Designing an antibody against an HTH bat-type domain protein

The starting design was an antibody Fv set against a helix and a neighbouring strand of an HTH bat-type domain-containing protein from Halomarina. All structures and binding outcomes here were computed, and none was measured.

Target sequence: MTVVGKLSVRAEAFDLGRALVAQGVRFELERTVQCDSPLSLWVWTNDTGDYLDRVHERTTVTLDVVDHVDGGVLCTVARDPEASGPSLFDLFADAGMTILAGGGDDERWSFEVRAENRGDVDRFQRTATDHGIDVTVEGVQRLSGPATIQSALTDCQRQTLVAAYEGGYYDTPRRATLADFGEQFDITPRAVSQRLRRGVGNLVEATLIVE

Starting design: VH: DVQLQESGPSLVKPSQTLSLTCSVTGDSISSARWSWIRKFPGNRLEYMGYVFLSDATGYNPSLKSRISITRDTSKNQYYLDLNSVTTEDTATYYCANGRGRYWGQGTLVTVSA VL: DIVLTQSPATLSVTPGNSVSLSCRASQSVNFNLHWYQQKSHESPRLLIKYAFLLSSGIPSRFRGRGRGTRFRLSINSVETEDFGMYFCQQFHSLSRTFGGGTKLEIK

Predicted structure:
Amino acid sequence: MTVVGKLSVRAEAFDLGRALVAQGVRFELERTVQCDSPLSLWVWTNDTGDYLDRVHERTTVTLDVVDHVDGGVLCTVARDPEASGPSLFDLFADAGMTILAGGGDDERWSFEVRAENRGDVDRFQRTATDHGIDVTVEGVQRLSGPATIQSALTDCQRQTLVAAYEGGYYDTPRRATLADFGEQFDITPRAVSQRLRRGVGNLVEATLIVE
Amino acid sequence: DVQLQESGPSLVKPSQTLSLTCSVTGDSISSARWSWIRKFPGNRLEYMGYVFLSDATGYNPSLKSRISITRDTSKNQYYLDLNSVTTEDTATYYCANGRGRYWGQGTLVTVSA
Amino acid sequence: DIVLTQSPATLSVTPGNSVSLSCRASQSVNFNLHWYQQKSHESPRLLIKYAFLLSSGIPSRFRGRGRGTRFRLSINSVETEDFGMYFCQQFHSLSRTFGGGTKLEIK
């Protein structure tokens, strides 16, 4: 049963939040249309140049400006690839959750996420705690109406399953390997395997399991 | 209020190591990026590299085999070492903060026999 | 390596007139471009950050625009203190390449 979770986390509880904290700044996530695209973030503040300078001078985070309006800049977020442990956003993805909306300020970040069920939200919260990130679940609500096949899969799961089918991964004998898709999607073969397993599980639940 | 000052020799012989010091006042070097830039005769500027948290560095690929940028947070100074210099390394050397807001006055280093 | 080409190499102008300086990158640098002014015997002075953001303390007659590979620095109503060298710098790559400069001189 698909649910929408409302989550919050203190800005100082996760690496990106700590790096971006400053008085008078607000953030809004922007959706990307591509799987595994860089995180895109609107930054709203009175002096965007000064803010960007402080972030780039004092942290390992890079905010690459890709657009701007009065009072705000749209940035892609790059972080040190040598950083230890998964980011908060990696944890969302690993839990199979889709971020529907997100943003924050110098005190807290809030997220609205879609998950397969309440248990996944609870598991995410436990995983985040294991990585030292204290996430508050503000609420969980069921989506009304039946899920479609498209709503049962994340965009990344759908793209990867389609690529695997068309590439012959499901043929006997196989015409492709996990490594081929890892190269195509710029992720590890293990990440491809995990994505395919979750996608198939979601399809089985959505199409074959009747209750 | 942030001020940077280069110091070191004005003359270096070929094949030696060019060593410069940047002294910073008005800010702590321990929590920010600090850069070296040089200006050749003929007004050509070249970014050399930076030093940052945990002594992490980023160098211009053209210099990577010869350059070392280090820091001493107790003295609030950071350093440039450029190995195996030639006459083509004759330039005015500047220290600057990572985003180029604050610059030192520059020091001319001549490489000649 | 990302090459920045500035044009013209020299621009002669009568004070009070407006000018526009060009910087072209060999590949996209998005908005990762600064403009500097350098007068004789002085250190570079940061004028424009991120292609379009005016640096603190810089007069509003300076204006930057552009993205990707084509950038311009405009000076509206040039004043006598504006004469000198102007450089663009990309910071998209570790080389953080500078342009060759444009000399703005009195006509």

Numbering is sequential along each chain. H: and L: mark the heavy and light chains, and unprefixed residues belong to the target.

The heavy chain covered the helix end and the following loop, from H56 to T60. The light chain reached along the helix and across the strand from V65 to H68. Salt bridges joined H:D27 to R58, H:R99 and L:K49 to D53, and L:R67 to D67. Each mutant was built on, and compared with, the best design so far, called the template.

The first mutant was H:D27Y + H:G98H + L:Y50W + L:L53G. H:D27 had paired with R58, and L:Y50 had rested against L52 and hydrogen-bonded to H56. H:G98 had grazed E57, and L:L53 had grazed T48 and G49. Predicted affinity was far lower, and the template stayed. No reliable pose emerged, so the lost charge and the bulkier ring were only suspects.

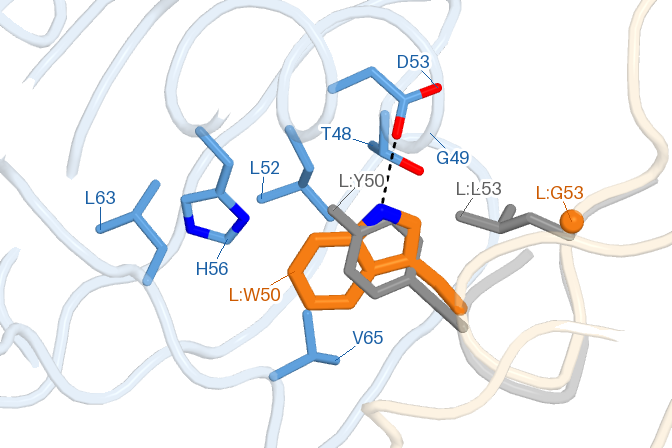
L:Y50W and L:L53G near T48, G49, L52 and H56, with old side chains gray, new ones orange and target residues blue. Throughout, dashed lines are the polar contacts of just the one model drawn; the description keeps to bonds found in a majority of the models.

H:R33V + L:Y50S shortened two side chains that had hydrogen-bonded to H56, the arginine through the target's backbone. This was predicted to destabilize the complex severely and was dropped. The binder could not be placed confidently, perhaps because neither replacement could reach the helix.

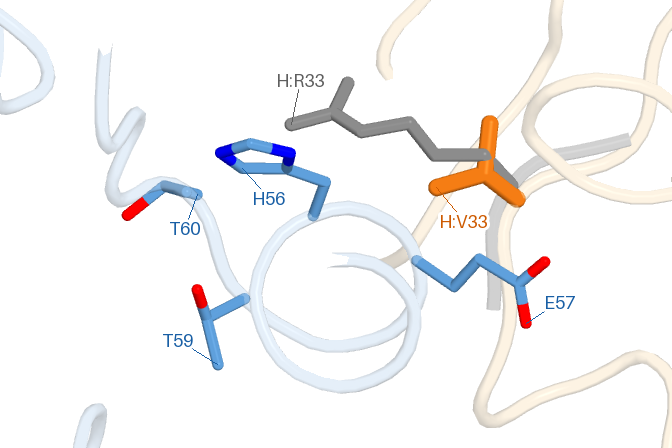
H:R33V laid onto the template's pose, near H56, E57, T59 and T60.

In H:D55P + L:F52L, the aspartate had lacked a stable contact, while the phenylalanine had leaned on V65 and H68. The pair was expected to enhance affinity and became the template. The proline made no lasting contact and the leucine kept only H68, but L:F31 gained a backbone hydrogen bond with V65, H:S31 another with R58, and L:N30 met V66. The loops may have settled more snugly.

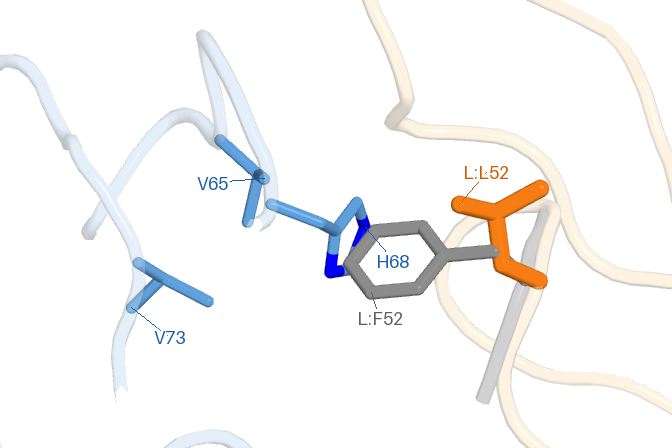
L:F52L beside V65, H68 and V73.

Next came H:R99H + L:N32P. H:R99 had lain against E57 and formed a salt bridge with D53, while L:N32 had hydrogen-bonded to D64 and the V65 backbone. Predicted affinity fell sharply, so neither was kept. No dependable pose was found. Histidine is shorter than arginine and mostly neutral, and proline cannot donate hydrogen bonds, so both sites plausibly suffered.

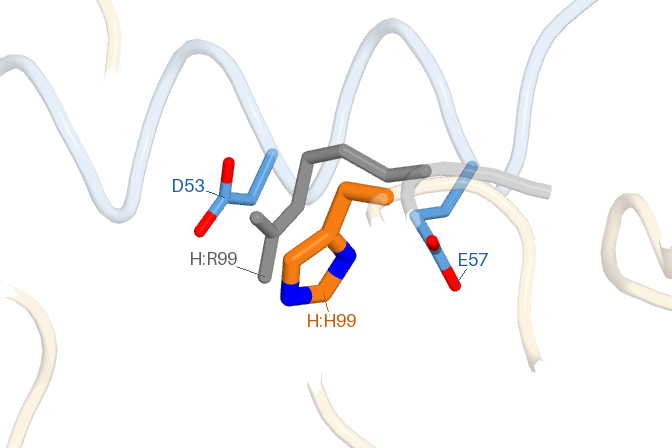
H:R99H near D53 and E57.

H:D27M + L:H92G replaced the salt-bridge partner of R58 and a hydrogen-bond partner of D64. The mutant was expected to hurt binding badly and was discarded. Its placement was uncertain, though losing polar anchors on both chains could explain the result.

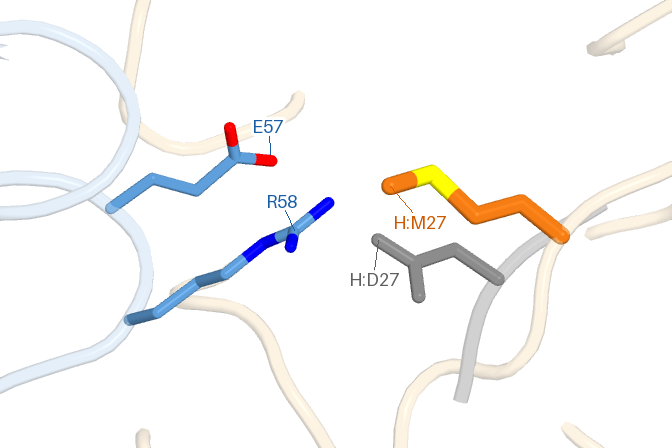
H:D27M near E57 and R58.

H:A32S + H:F52D altered an alanine touching E57 and a ring lying across R58, T59 and T60. Predicted affinity was about the same, and the template stood. The serine hydrogen-bonded to the E57 backbone, while the aspartate only brushed T60. H:L53 moved against R58 and T59, possibly making up for the missing ring.

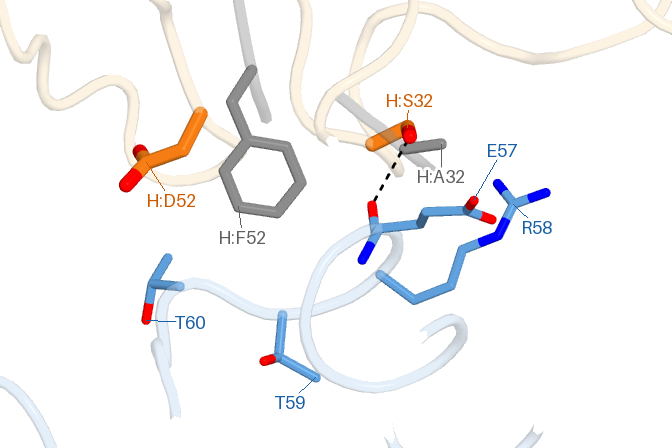
H:F52D and H:A32S along E57, R58, T59 and T60.

In H:G58Y + L:F31Y + L:L52W + L:H92F, the glycine had made no regular contact. L:F31 had covered V65 through H68, L:L52 had touched H68, and L:H92 had bonded to D64. The set was predicted to stabilize the complex and was carried forward. L:Y31 kept its predecessor's contacts, and L:W52 spread over V65, H68 and V73. H:Y58 and L:F92 made no firm contact, and the H:R99 bridge to D53 lapsed. The broad indole probably suited this partly hydrophobic strand surface, although its effect was not isolated.

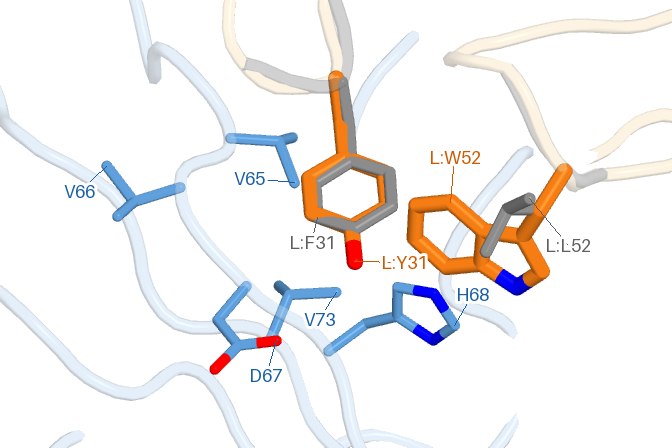
L:F31Y and L:L52W beside V65 through H68 and V73.

H:R33K + L:Y31P + L:Y50W + L:L53W followed. H:R33 had bonded to the backbone of H56, E57 and T59, and L:Y31 to that of V65. L:Y50 had contacted L52, H56 and V65, and L:L53 had touched T48. Predicted affinity was much lower, and the template was retained. No convincing pose resulted. Proline may have disrupted the backbone pairing, and the tryptophans may have crowded the helix.

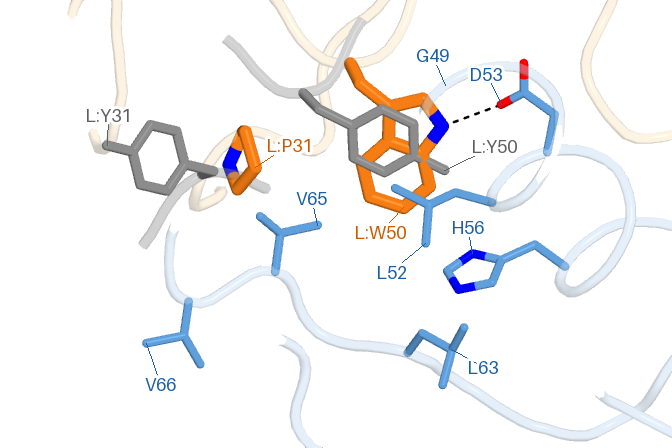
L:Y50W and L:Y31P near L52, H56, V65 and V66.

H:S31A + H:R33Y + H:F52G + L:N30I changed three residues gripping the stretch from H56 to T60, and an asparagine against V66. The combination was expected to reduce affinity and was set aside. H:A31 bonded to the T59 and T60 backbone, H:Y33 shifted to T60, H:G52 lost contact, and L:I30 stayed on V66. The new bonds apparently did not replace the hold on the helix end.

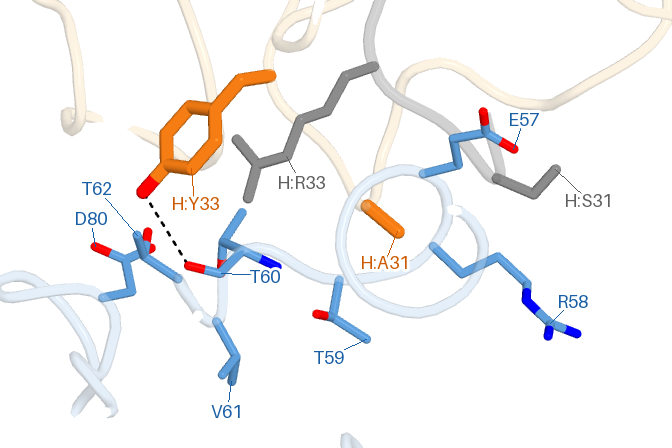
H:R33Y and H:S31A near E57, R58, T59 and T60.

H:D27S + H:R33K + H:F52R + H:L53P altered the R58 salt bridge, the bonds to the target backbone, the ring over the loop and a leucine without stable contacts. Predicted affinity was lower, leaving the template in place. H:S27 and H:S31 both lost R58, H:K33 kept only its backbone bond with E57, and H:R52 and H:P53 merely skimmed the loop. Releasing R58 was a likely cost.

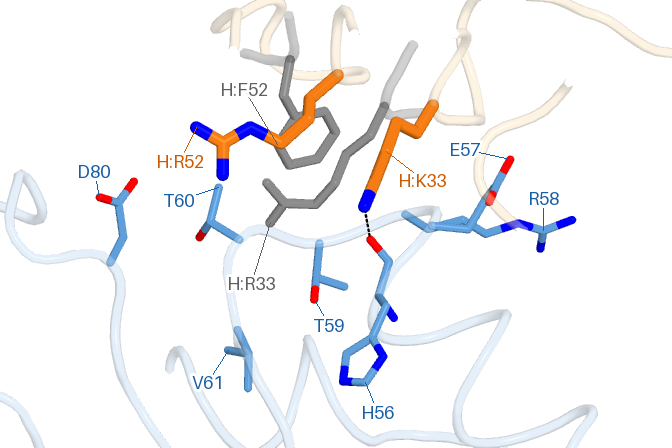
H:R33K and H:F52R along H56 through T60.

In H:L53I + H:N97H + L:Y50F + L:F91K, the tyrosine had hydrogen-bonded to H56. H:N97 and L:F91 had lightly touched E57 and D64 respectively, and H:L53 had stood clear. This was predicted to destabilize the complex greatly and was not adopted. The pose shifted: H:I53 met T60 and H:H97 bonded to the E57 backbone, but L:K91 found no partner and H:S31 lost R58. L:F50 still lay against the helix without a hydroxyl to offer H56, which may have contributed.

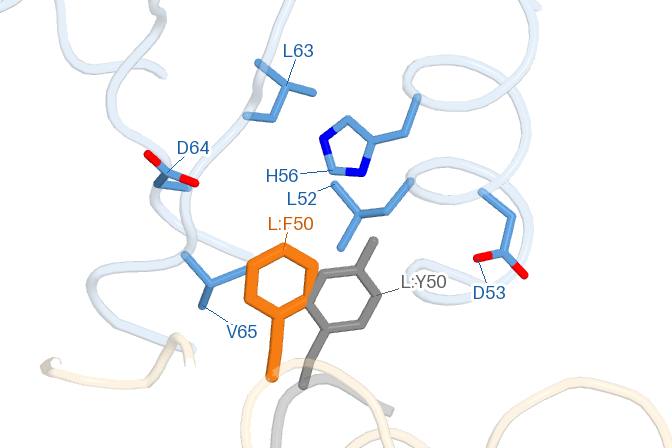
L:Y50F among L52, H56, D64 and V65.

L:Y31H + L:W52N + L:L53Y + L:S93N replaced both rings covering V65 and H68, a leucine on T48 and a serine just reaching D64. The changes were expected to hurt, and the template remained. L:H31 kept the V65 backbone bond, L:Y53 bonded to T48 and H68, and L:N93 bonded through its backbone to D64. However, L:N52 left V65 and V73, suggesting that polar gains could not repay lost hydrophobic cover.

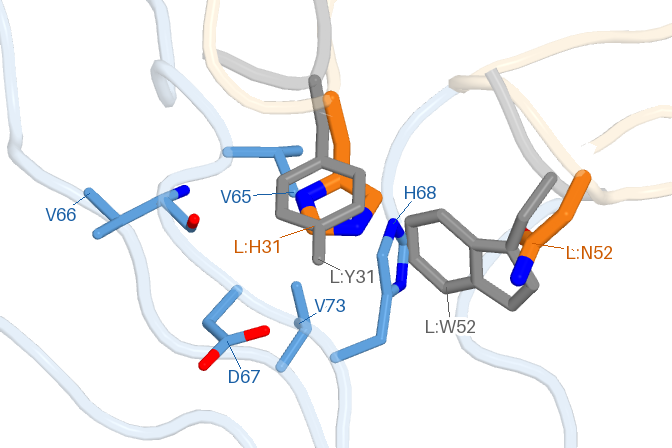
L:Y31H and L:W52N beside V65 through H68 and V73.

L:Y50H + L:F91A shrank the ring contacting L52, H56 and V65 and removed the one skimming D64. Predicted affinity dropped steeply, and the pair was rejected. L:H50 retained only L52, and L:A91 made no contact. The smaller, more polar imidazole probably filled the space between helix and strand poorly.

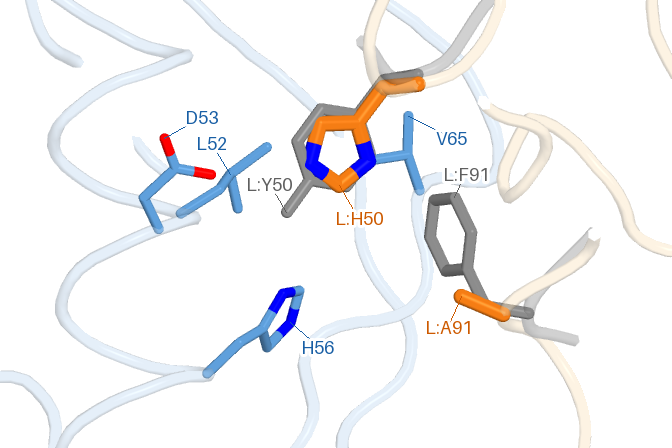
L:Y50H and L:F91A, with target residues L52, D53, H56 and V65.

In H:A56N + L:N30H + L:L94G, the alanine had brushed D80 and E82, the asparagine had touched V66, and the leucine had lacked a partner. The mutant was expected to help and became the template. H:N56 settled on T60, L:H30 kept V66, and L:G94 grazed T62. H:R99 regained its D53 bridge and L:N32 lay against D64 and V65, while L:R67 lost its bridge to D67. The benefit may have come from this overall adjustment.

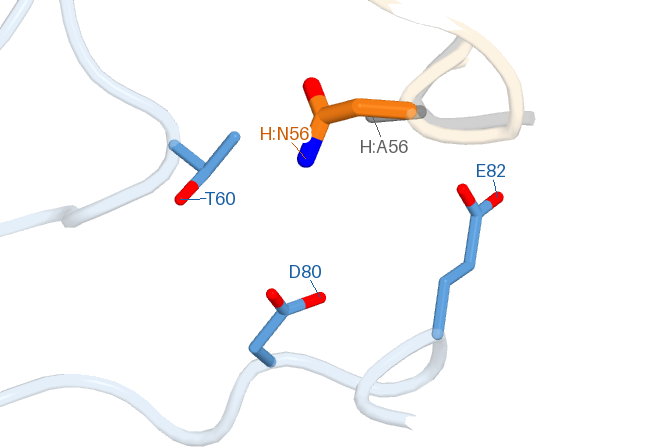
H:A56N near T60, D80 and E82.

H:R33K + L:S93Q exchanged residues that had bonded to the backbone around E57 and to D64, respectively. Predicted affinity was higher, and both were carried forward. Each preserved the old bonds, so direct contacts did not explain the gain. A close approach between the like charges of H:D27 and E57 disappeared, which may have helped.

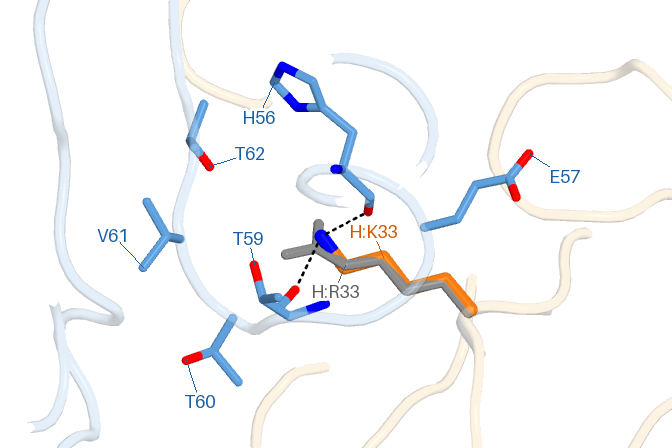
H:R33K near H56, E57, T59 and T60.

In H:P55I + L:Y50L + L:F91N + L:G94K, the proline had rested on E82 and the tyrosine on L52 and V65, by now without its H56 bond. The other two had grazed D64 and T62. The set was expected to reduce affinity strongly and was abandoned. L:L50 kept only V65, and the other new residues made glancing contacts. Leucine seemed unable to span helix and strand as tyrosine had.

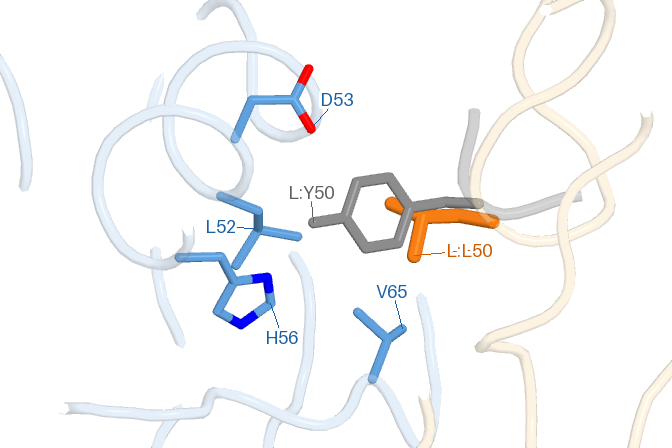
L:Y50L near L52, H56 and V65.

H:I29V + H:A32I + L:F91S + L:R96I changed an alanine against R58, the phenylalanine skimming D64, and two residues without lasting contacts. It was predicted to stabilize the complex and became the template. H:I32 stayed on R58, L:S91 still only brushed D64, and H:V29 and L:I96 stayed clear. H:R101 gained a salt bridge with E57, so the benefit may have been indirect. Since L:F91 could be replaced here, L:Y50 became the likelier culprit where both had changed.

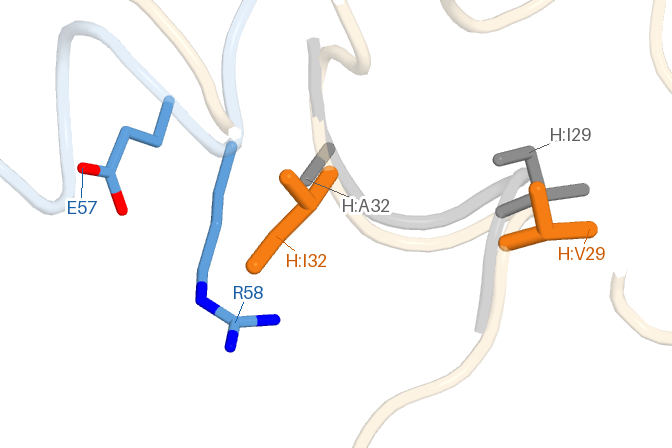
H:A32I and H:I29V, with target residues E57 and R58.

That mutant was the best overall, with a confidently modelled interface and predicted affinity far above the start.

Final design: VH: DVQLQESGPSLVKPSQTLSLTCSVTGDSVSSIKWSWIRKFPGNRLEYMGYVFLSPNTYYNPSLKSRISITRDTSKNQYYLDLNSVTTEDTATYYCANGRGRYWGQGTLVTVSA VL: DIVLTQSPATLSVTPGNSVSLSCRASQSVHYNLHWYQQKSHESPRLLIKYAWLLSSGIPSRFRGRGRGTRFRLSINSVETEDFGMYFCQQSFQGSITFGGGTKLEIK

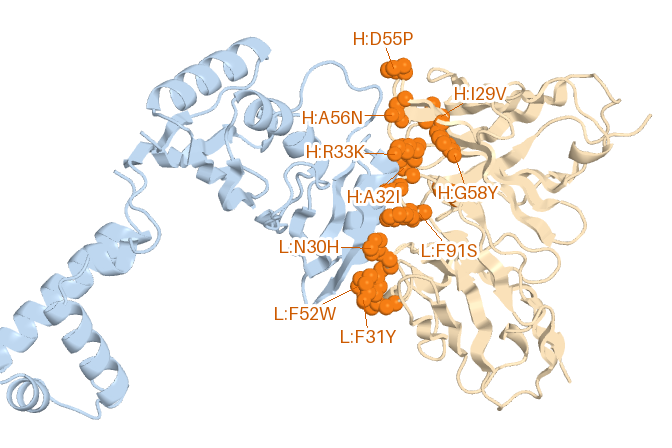
The whole final complex, with the target pale blue, the binder pale orange and side chains that differ from the start as orange spheres.

Because substitutions always came in groups, the lessons remain inferences. On the strand, the predictions favored aromatic cover from L:Y31 and L:W52 over V65, H68 and V73, with hydrogen bonds from L:Y31 and L:N32 to the V65 backbone. Between helix and strand they favored L:Y50, as every mutant replacing it had far lower predicted affinity.

Along the helix, they favored positive side chains facing D53 and E57, supplied in the final design by L:K49 and H:R101, with H:R99 against H56. At its end, they favored H:D27 and H:S31 holding R58, and a long basic residue such as H:K33 bonding to the exposed backbone. H:F52 covered the adjoining loop but appeared more replaceable. The changes to avoid were replacing L:Y50, removing the acidic partner of R58, putting proline at L:31 or L:32, and trading the tryptophan over the strand for a small polar residue.